The target is serine acetyltransferase from Pseudomonadota.

Target sequence: MTFFEDLRAAREGVLSLGFWALQVYRFGHLRYRFQSKLVRYPLGALHIVLSKVAEMLCGVTIGVSAKIGRRLVIEHSGAIVVHGNAVLGDDCIIRQGVTIGNRYMDKPLDAPVIGQRVNIGAGAKILGAVHIGDDAEIGANAVVLKDVPAGAVAVGVPARIILRKSEL

Starting binder sequence: DHDEELDKLAAKKMYKAFLKNGLSKEQAKKAVKYRREKYPAGIPDPDDKLFKELVKEIVKEFKQ

Folding the sequences together gives this model.
């Protein structure tokens, strides 16, 4: 059950503000299962309220239609924005100040597709329709505007891609 | 992969929206597949601004 998997991944457990902000997103994401307007509309209204509470108290805004895998860790909350077209695979880590969103105002539907086990440093900006491979590491405050290969490290403003040379 | 059932339900709603916006049944079927390939995240709630934007963009693609 995703709730318990997320909880076990959170270092502070039930005291983690990031964990609870994530649960608000997961509640909103699953409301499509209810086809009755008598159920969907009250749940939608509740989700809007909870999302504003999460934004105010935790500093986390996650687009309800984003596809977020299991065991996402929000290490610290605050100033986090995840676009509704974004994809994050299982076992990712994000931190305060991370933006996962579109790059250009005239391309509002663009959003990153992020693989599994991606470790994203505080303040990083991953912008546009870029692909972040599995096991990539994104440096703190990096501005990622290009694809990042699996296992690579992206650092800097704009980010430079450093290939991990395990085979060398 | 556990989101696959949610994606099927949401795709049904998007298929109906494509029909309402003038796509043929055949075009709407192709448009649903195109959406999954181009925008692999979930489909937003029909009342969401993002849903309307997705429908508009995809219909434009299939009518040009």

All structures and binding outcomes here come from computation, not from experiment.

## Step 1: L9F and P44L

In the starting binder, Leu9 of helix 1 rests against target Tyr32 and Arg33. Loop residue Pro44 touches target Ser65 and makes a backbone hydrogen bond to Tyr32. With both replaced, the variant is expected to be a comparable binder, so the start remains the working design. Phe9 loses target Arg33 while Leu44 gains target His29, and such gains and losses may cancel.

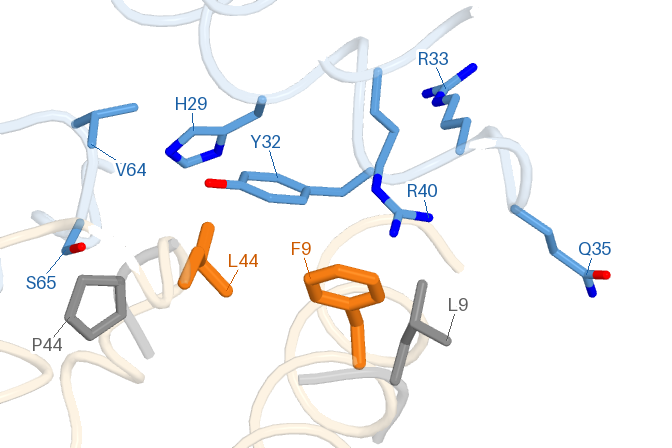
P44L and L9F near target His29, Tyr32, Arg33 and Ser65, with old side chains gray, new ones orange and target residues blue. Dashes in these pictures mark polar contacts in a single prediction; the text goes by what most predictions agree on, which may be fewer bonds.

## Step 2: L9N and P40D

Polar residues replace binder Leu9, beside target Tyr32 and Arg33, and loop residue Pro40, which lies against target Val87 and Val113. A weaker binder is expected, and the edits are dropped. The variant cannot be placed reliably on the target, perhaps because a carboxylate suits the nonpolar valines poorly.

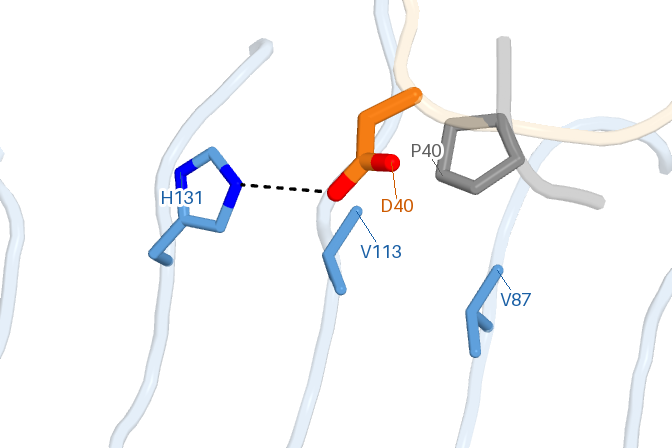
P40D beside target Val87 and Val113.

## Step 3: G42L and L54M

Binder Gly42, in the loop, shares a backbone hydrogen bond with target Ser65, and Leu54 of helix 3 meets target Leu109. Predicted binding is essentially unchanged, and neither edit is kept. Leu42 retains the bond and reaches target His29 and Tyr32, while Met54 stays on Leu109. The added contacts bring no evident benefit.

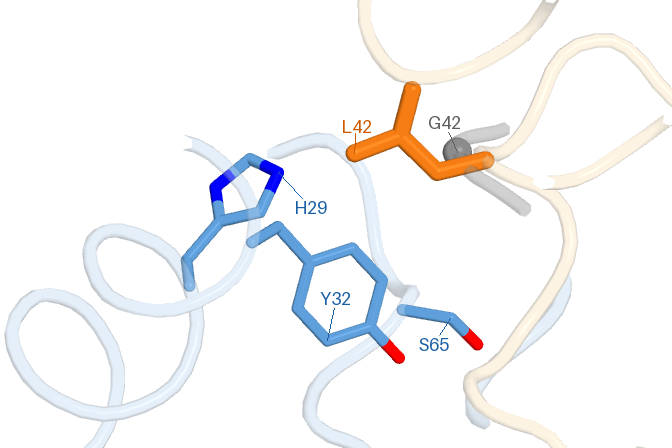
G42L with target His29, Tyr32 and Ser65.

## Step 4: D3S and A10N

In binder helix 1, Asp3 grazes target Lys67 and Ala10 has no lasting partner. This variant is expected to bind about as well as the working design, which stays. Neither new residue engages the target steadily, consistent with peripheral positions, although some loop contacts rearrange.

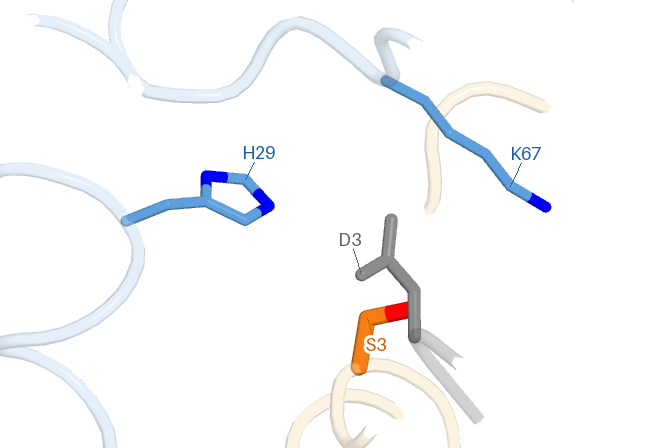
D3S near target His29 and Lys67.

## Step 5: P40Y and E57K

Binder Pro40 sits on target Val87 and Val113, and Glu57 of helix 3 lies along target Leu109. The edits are expected to give a weaker binder and are discarded. No dependable bound arrangement emerges. Tyrosine may fit the valine patch poorly, though the charge reversal could also contribute.

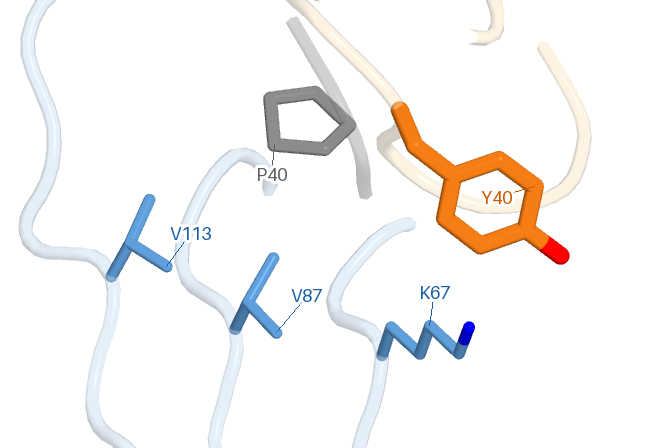
P40Y with target Lys67, Val87 and Val113.

## Step 6: A41D and E57Y

Ala41 of the binder loop contacts target Asn85, while Glu57 contacts target Leu109. The prediction is for a weaker binder, leaving the working design unchanged. The variant's placement is uncertain; possibly the space around alanine cannot accept a larger, charged group.

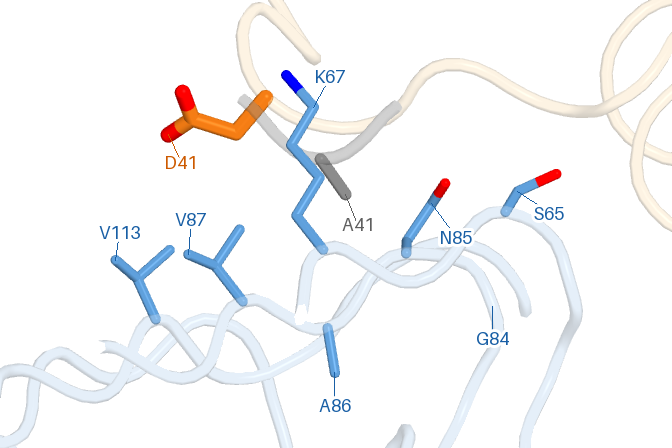
A41D near target Gly84, Asn85, Ala86 and Val87.

## Step 7: I43V and E53M

The backbone of binder loop residue Ile43 hydrogen-bonds to target Tyr32, and Glu53 of helix 3 only brushes target Leu109. The variant is expected to be a stronger binder and becomes the working design. Met53 settles against target Pro108 and Leu109, Val43 has little contact with Tyr32, and binder Asp47 gains a salt bridge to target Arg40. Methionine plausibly suits that nonpolar patch better than glutamate, although neither edit is tested alone.

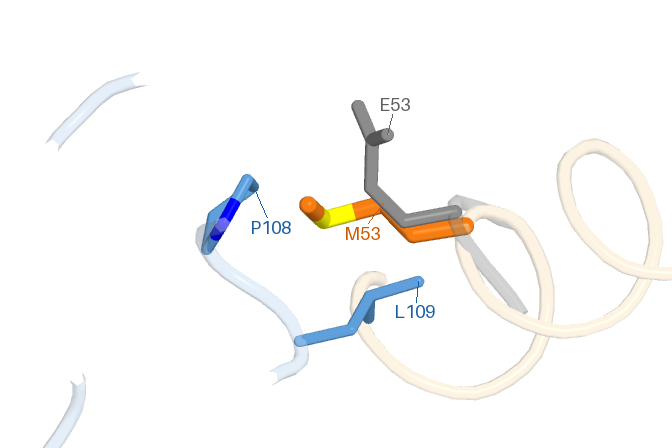
E53M beside target Pro108 and Leu109.

## Step 8: A41L and D45V

In the binder loop, Ala41 meets target Asn85, while Asp45 touches target Tyr32 and forms salt bridges with Arg31 and Arg40. This pair is expected to make a weaker binder and is not retained. The complex is too uncertain to assign contacts, but crowding at position 41 and lost charge pairing are both possible causes.

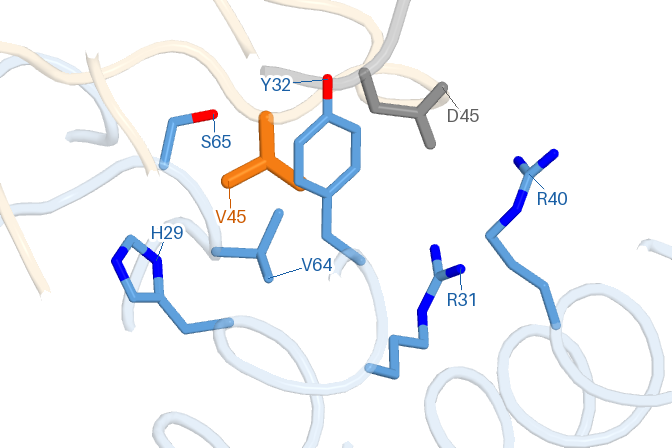
D45V with target Arg31, Tyr32 and Arg40.

## Step 9: L9F and A41L

Binder Leu9 now only skims target Gln35, and Ala41 still rests on target Asn85. A much weaker binder is expected, so the working design stands. No reliable binding mode is found. Because L9F is tolerated in step 1, albeit in another context, suspicion falls on the bulkier residue at 41.

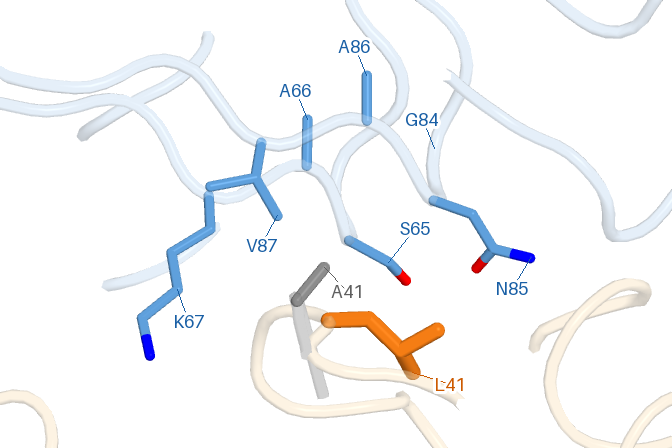
A41L near target Ser65, Asn85 and Val87.

## Step 10: A41L and D48G

The same edit beside target Asn85 is paired with one at binder loop residue Asp48, which lightly touches target Tyr32 and Val64. The variant, expected to be a much weaker binder, is set aside. Like every variant carrying Leu41, it lacks a trustworthy placement, suggesting limited room there. Glycine may also loosen the loop.

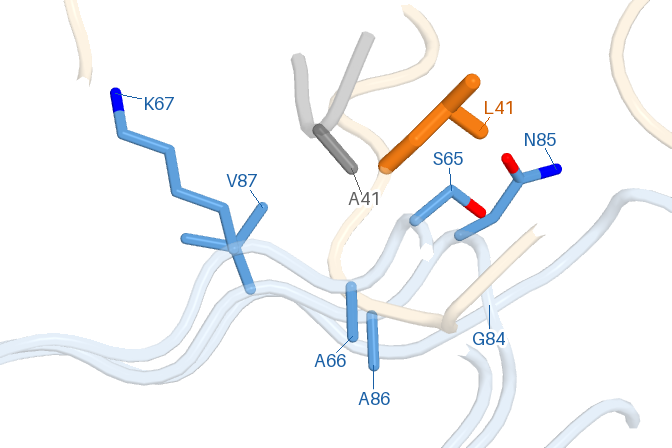
A41L near target Asn85 and Val87, with the variant laid onto the earlier design's pose.

## Step 11: P44A and D48L

Both binder loop residues make only marginal contact, Pro44 with target Tyr32 and Asp48 with target Tyr32 and Val64. Together the edits are expected to yield a stronger binder, and both are carried forward. Ala44 and Leu48 lie against Tyr32, with Leu48 also meeting Val64. Binder His2 and Lys13 gain hydrogen bonds to target Arg33 and Gln35, respectively. Better nonpolar coverage of the tyrosine and valine may explain the gain.

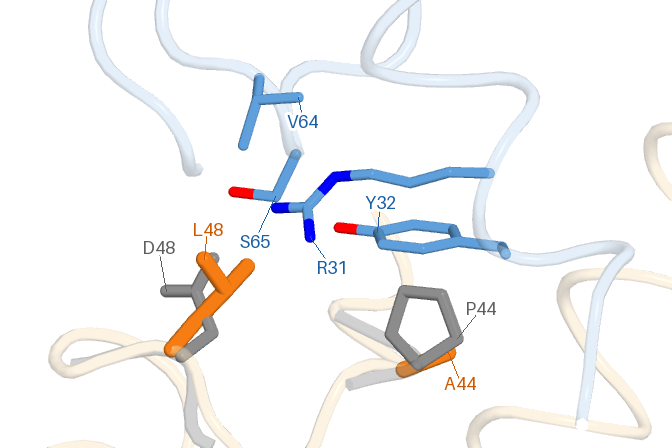
D48L and P44A beside target Tyr32 and Val64.

## Step 12: L6W and A44P

Binder Leu6, in helix 1, and Ala44, in the loop, both lean on target Tyr32. The result is expected to be a much stronger binder and takes over as the working design. Trp6 spans target His29, Tyr32 and Ser65, and the restored Pro44 stays on Tyr32. Binder His2 shifts its hydrogen bonding to target His29, while Asp45 loses its salt bridge to target Arg31. The broad indole probably covers more surface and proline may stiffen the loop, but their contributions are not separated.

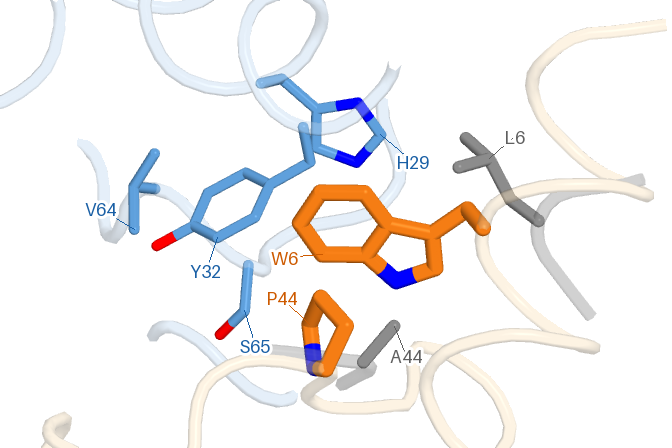
L6W and A44P with target His29, Tyr32 and Ser65.

## Step 13: P44I and L48M

Binder Pro44 rests on target Tyr32, whereas Leu48 now only grazes Tyr32 and Val64. The expectation is a much weaker binder, and neither edit is adopted. Ile44 still meets Tyr32 and Met48 contacts Val64, so the contacts do not explain the decline.

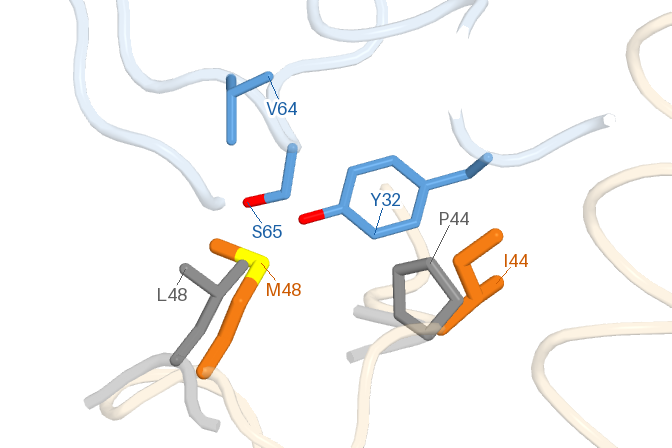
L48M and P44I near target Tyr32, Val64 and Ser65.

## Step 14: E5N and P40Q

Glu5 of binder helix 1 forms a salt bridge with target Arg33, and Pro40 covers target Val87 and Val113. Replacing them is expected to produce a much weaker binder, so both stay. The variant has no well-defined position on the target. Asparagine lacks the charge to pair with arginine, and glutamine probably matches the valines poorly.

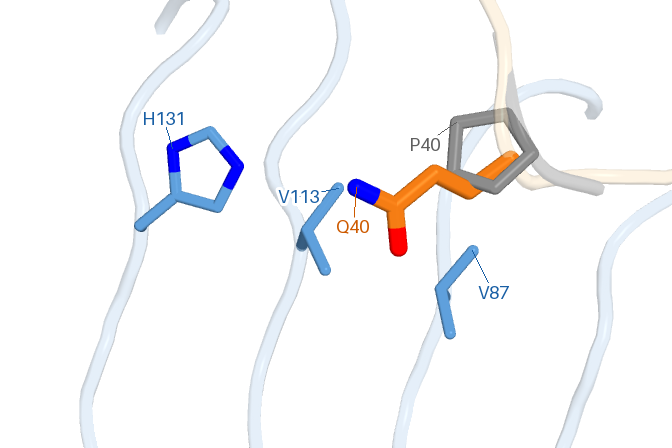
P40Q beside target Val87 and Val113.

## Step 15: H2F and W6L

In binder helix 1, His2 hydrogen-bonds to target His29 and touches Leu30 and Arg33, while Trp6 covers target His29, Tyr32 and Ser65. The variant is expected to be a weaker binder and is dropped. Phe2 keeps Leu30 and Arg33, but its ring cannot replace the hydrogen bonds. Leu6 no longer reaches Ser65, and binder Glu5 loses its salt bridge. Any of these losses could matter.

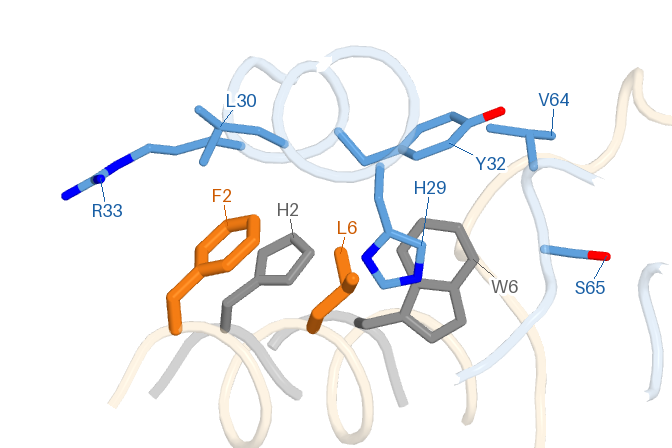
H2F and W6L with target His29, Leu30, Tyr32, Arg33 and Ser65.

## Step 16: D3Y and P40F

Aromatic rings replace binder Asp3, now against target Lys67, and Pro40, on the target's valine patch. A much weaker binder is predicted, and the working design is kept. The bound geometry is unresolved. Charged, polar and aromatic replacements of Pro40 all accompany declines, suggesting that its compact shape or backbone constraint matters, though each comes with another edit.

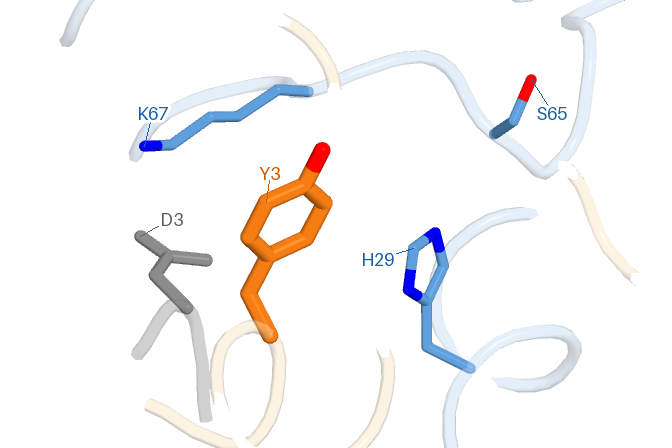
D3Y near target His29, Ser65 and Lys67.

## Step 17: E5K and V43A

Binder Glu5 pairs with target Arg33, and Val43 sits against target Ser65. These edits are expected to leave a much weaker binder and are not kept. Lys5 finds no steady partner, and Ala43 scarcely reaches Ser65. Lost charge attraction and thinner loop packing are the likely reasons.

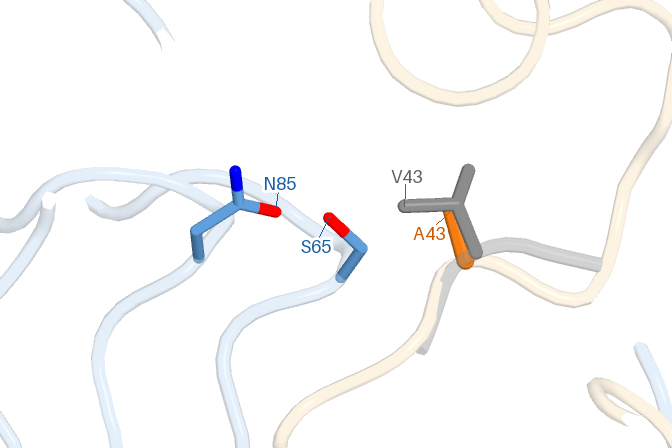
V43A with target Ser65 and Asn85.

## Step 18: D45S and L54F

Binder Asp45 touches and hydrogen-bonds to target Tyr32, while Leu54 meets target Leu109. Expected to be a much weaker binder, the variant does not replace the working design. Its contacts cannot be assigned with confidence. Serine may be too short to hold the tyrosine, or phenylalanine too bulky beside the leucine.

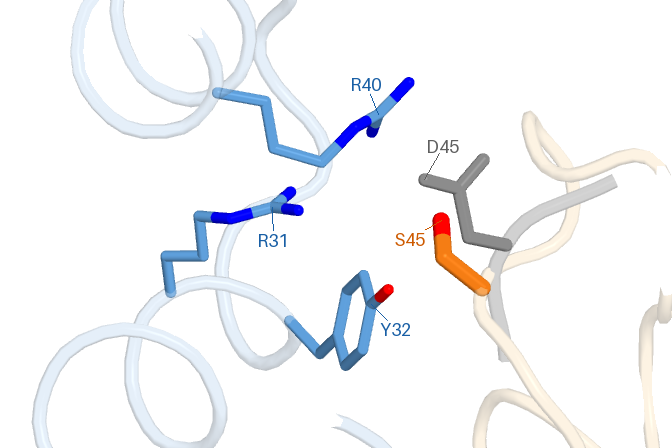
D45S near target Arg31, Tyr32 and Arg40.

## Final design and target preferences

The best design is that of step 12, which differs from the start by L6W, I43V, D48L and E53M. It is expected to be a much stronger binder than the start, and its interface is predicted with confidence.

Final binder sequence: DHDEEWDKLAAKKMYKAFLKNGLSKEQAKKAVKYRREKYPAGVPDPDLKLFKMLVKEIVKEFKQ

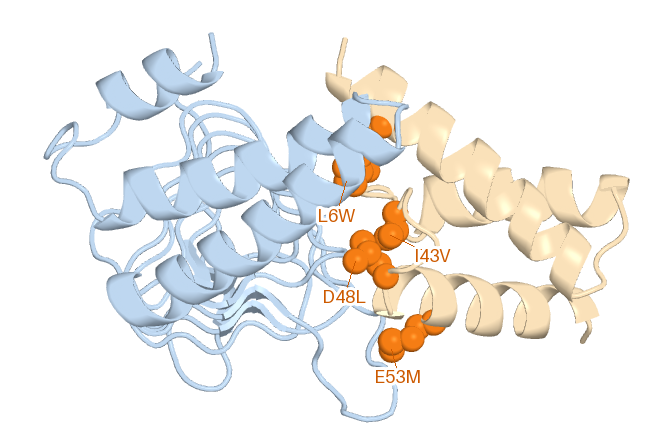
The final complex, with the target pale blue, the binder pale orange and side chains that differ from the start as orange spheres.

In binder helix 1, the predictions favor a broad aromatic residue at position 6 over target His29, Tyr32 and Ser65. They also favor a hydrogen-bonding histidine at 2 for target His29 and an acidic residue at 5 for target Arg33. In helix 3, they favor aliphatic or methionine side chains, with Met53 and Leu54 at the target's Pro108–Leu109 patch. Binder Tyr39 and Glu57 also touch Leu109, and Leu50, which is never varied, lies on target His83 to Asn85.

In the binder loop, the preferred residues are compact: Pro40 on target Val87 and Val113, Ala41 on Asn85, Val43 on Ser65, and Pro44 and Asp45 on Tyr32, with nonpolar Leu48 nearby. The predictions argue against replacing Pro40 or Asp45, enlarging Ala41 or removing the negative charge at 5. Because all edits come in pairs, each single-position preference remains an inference.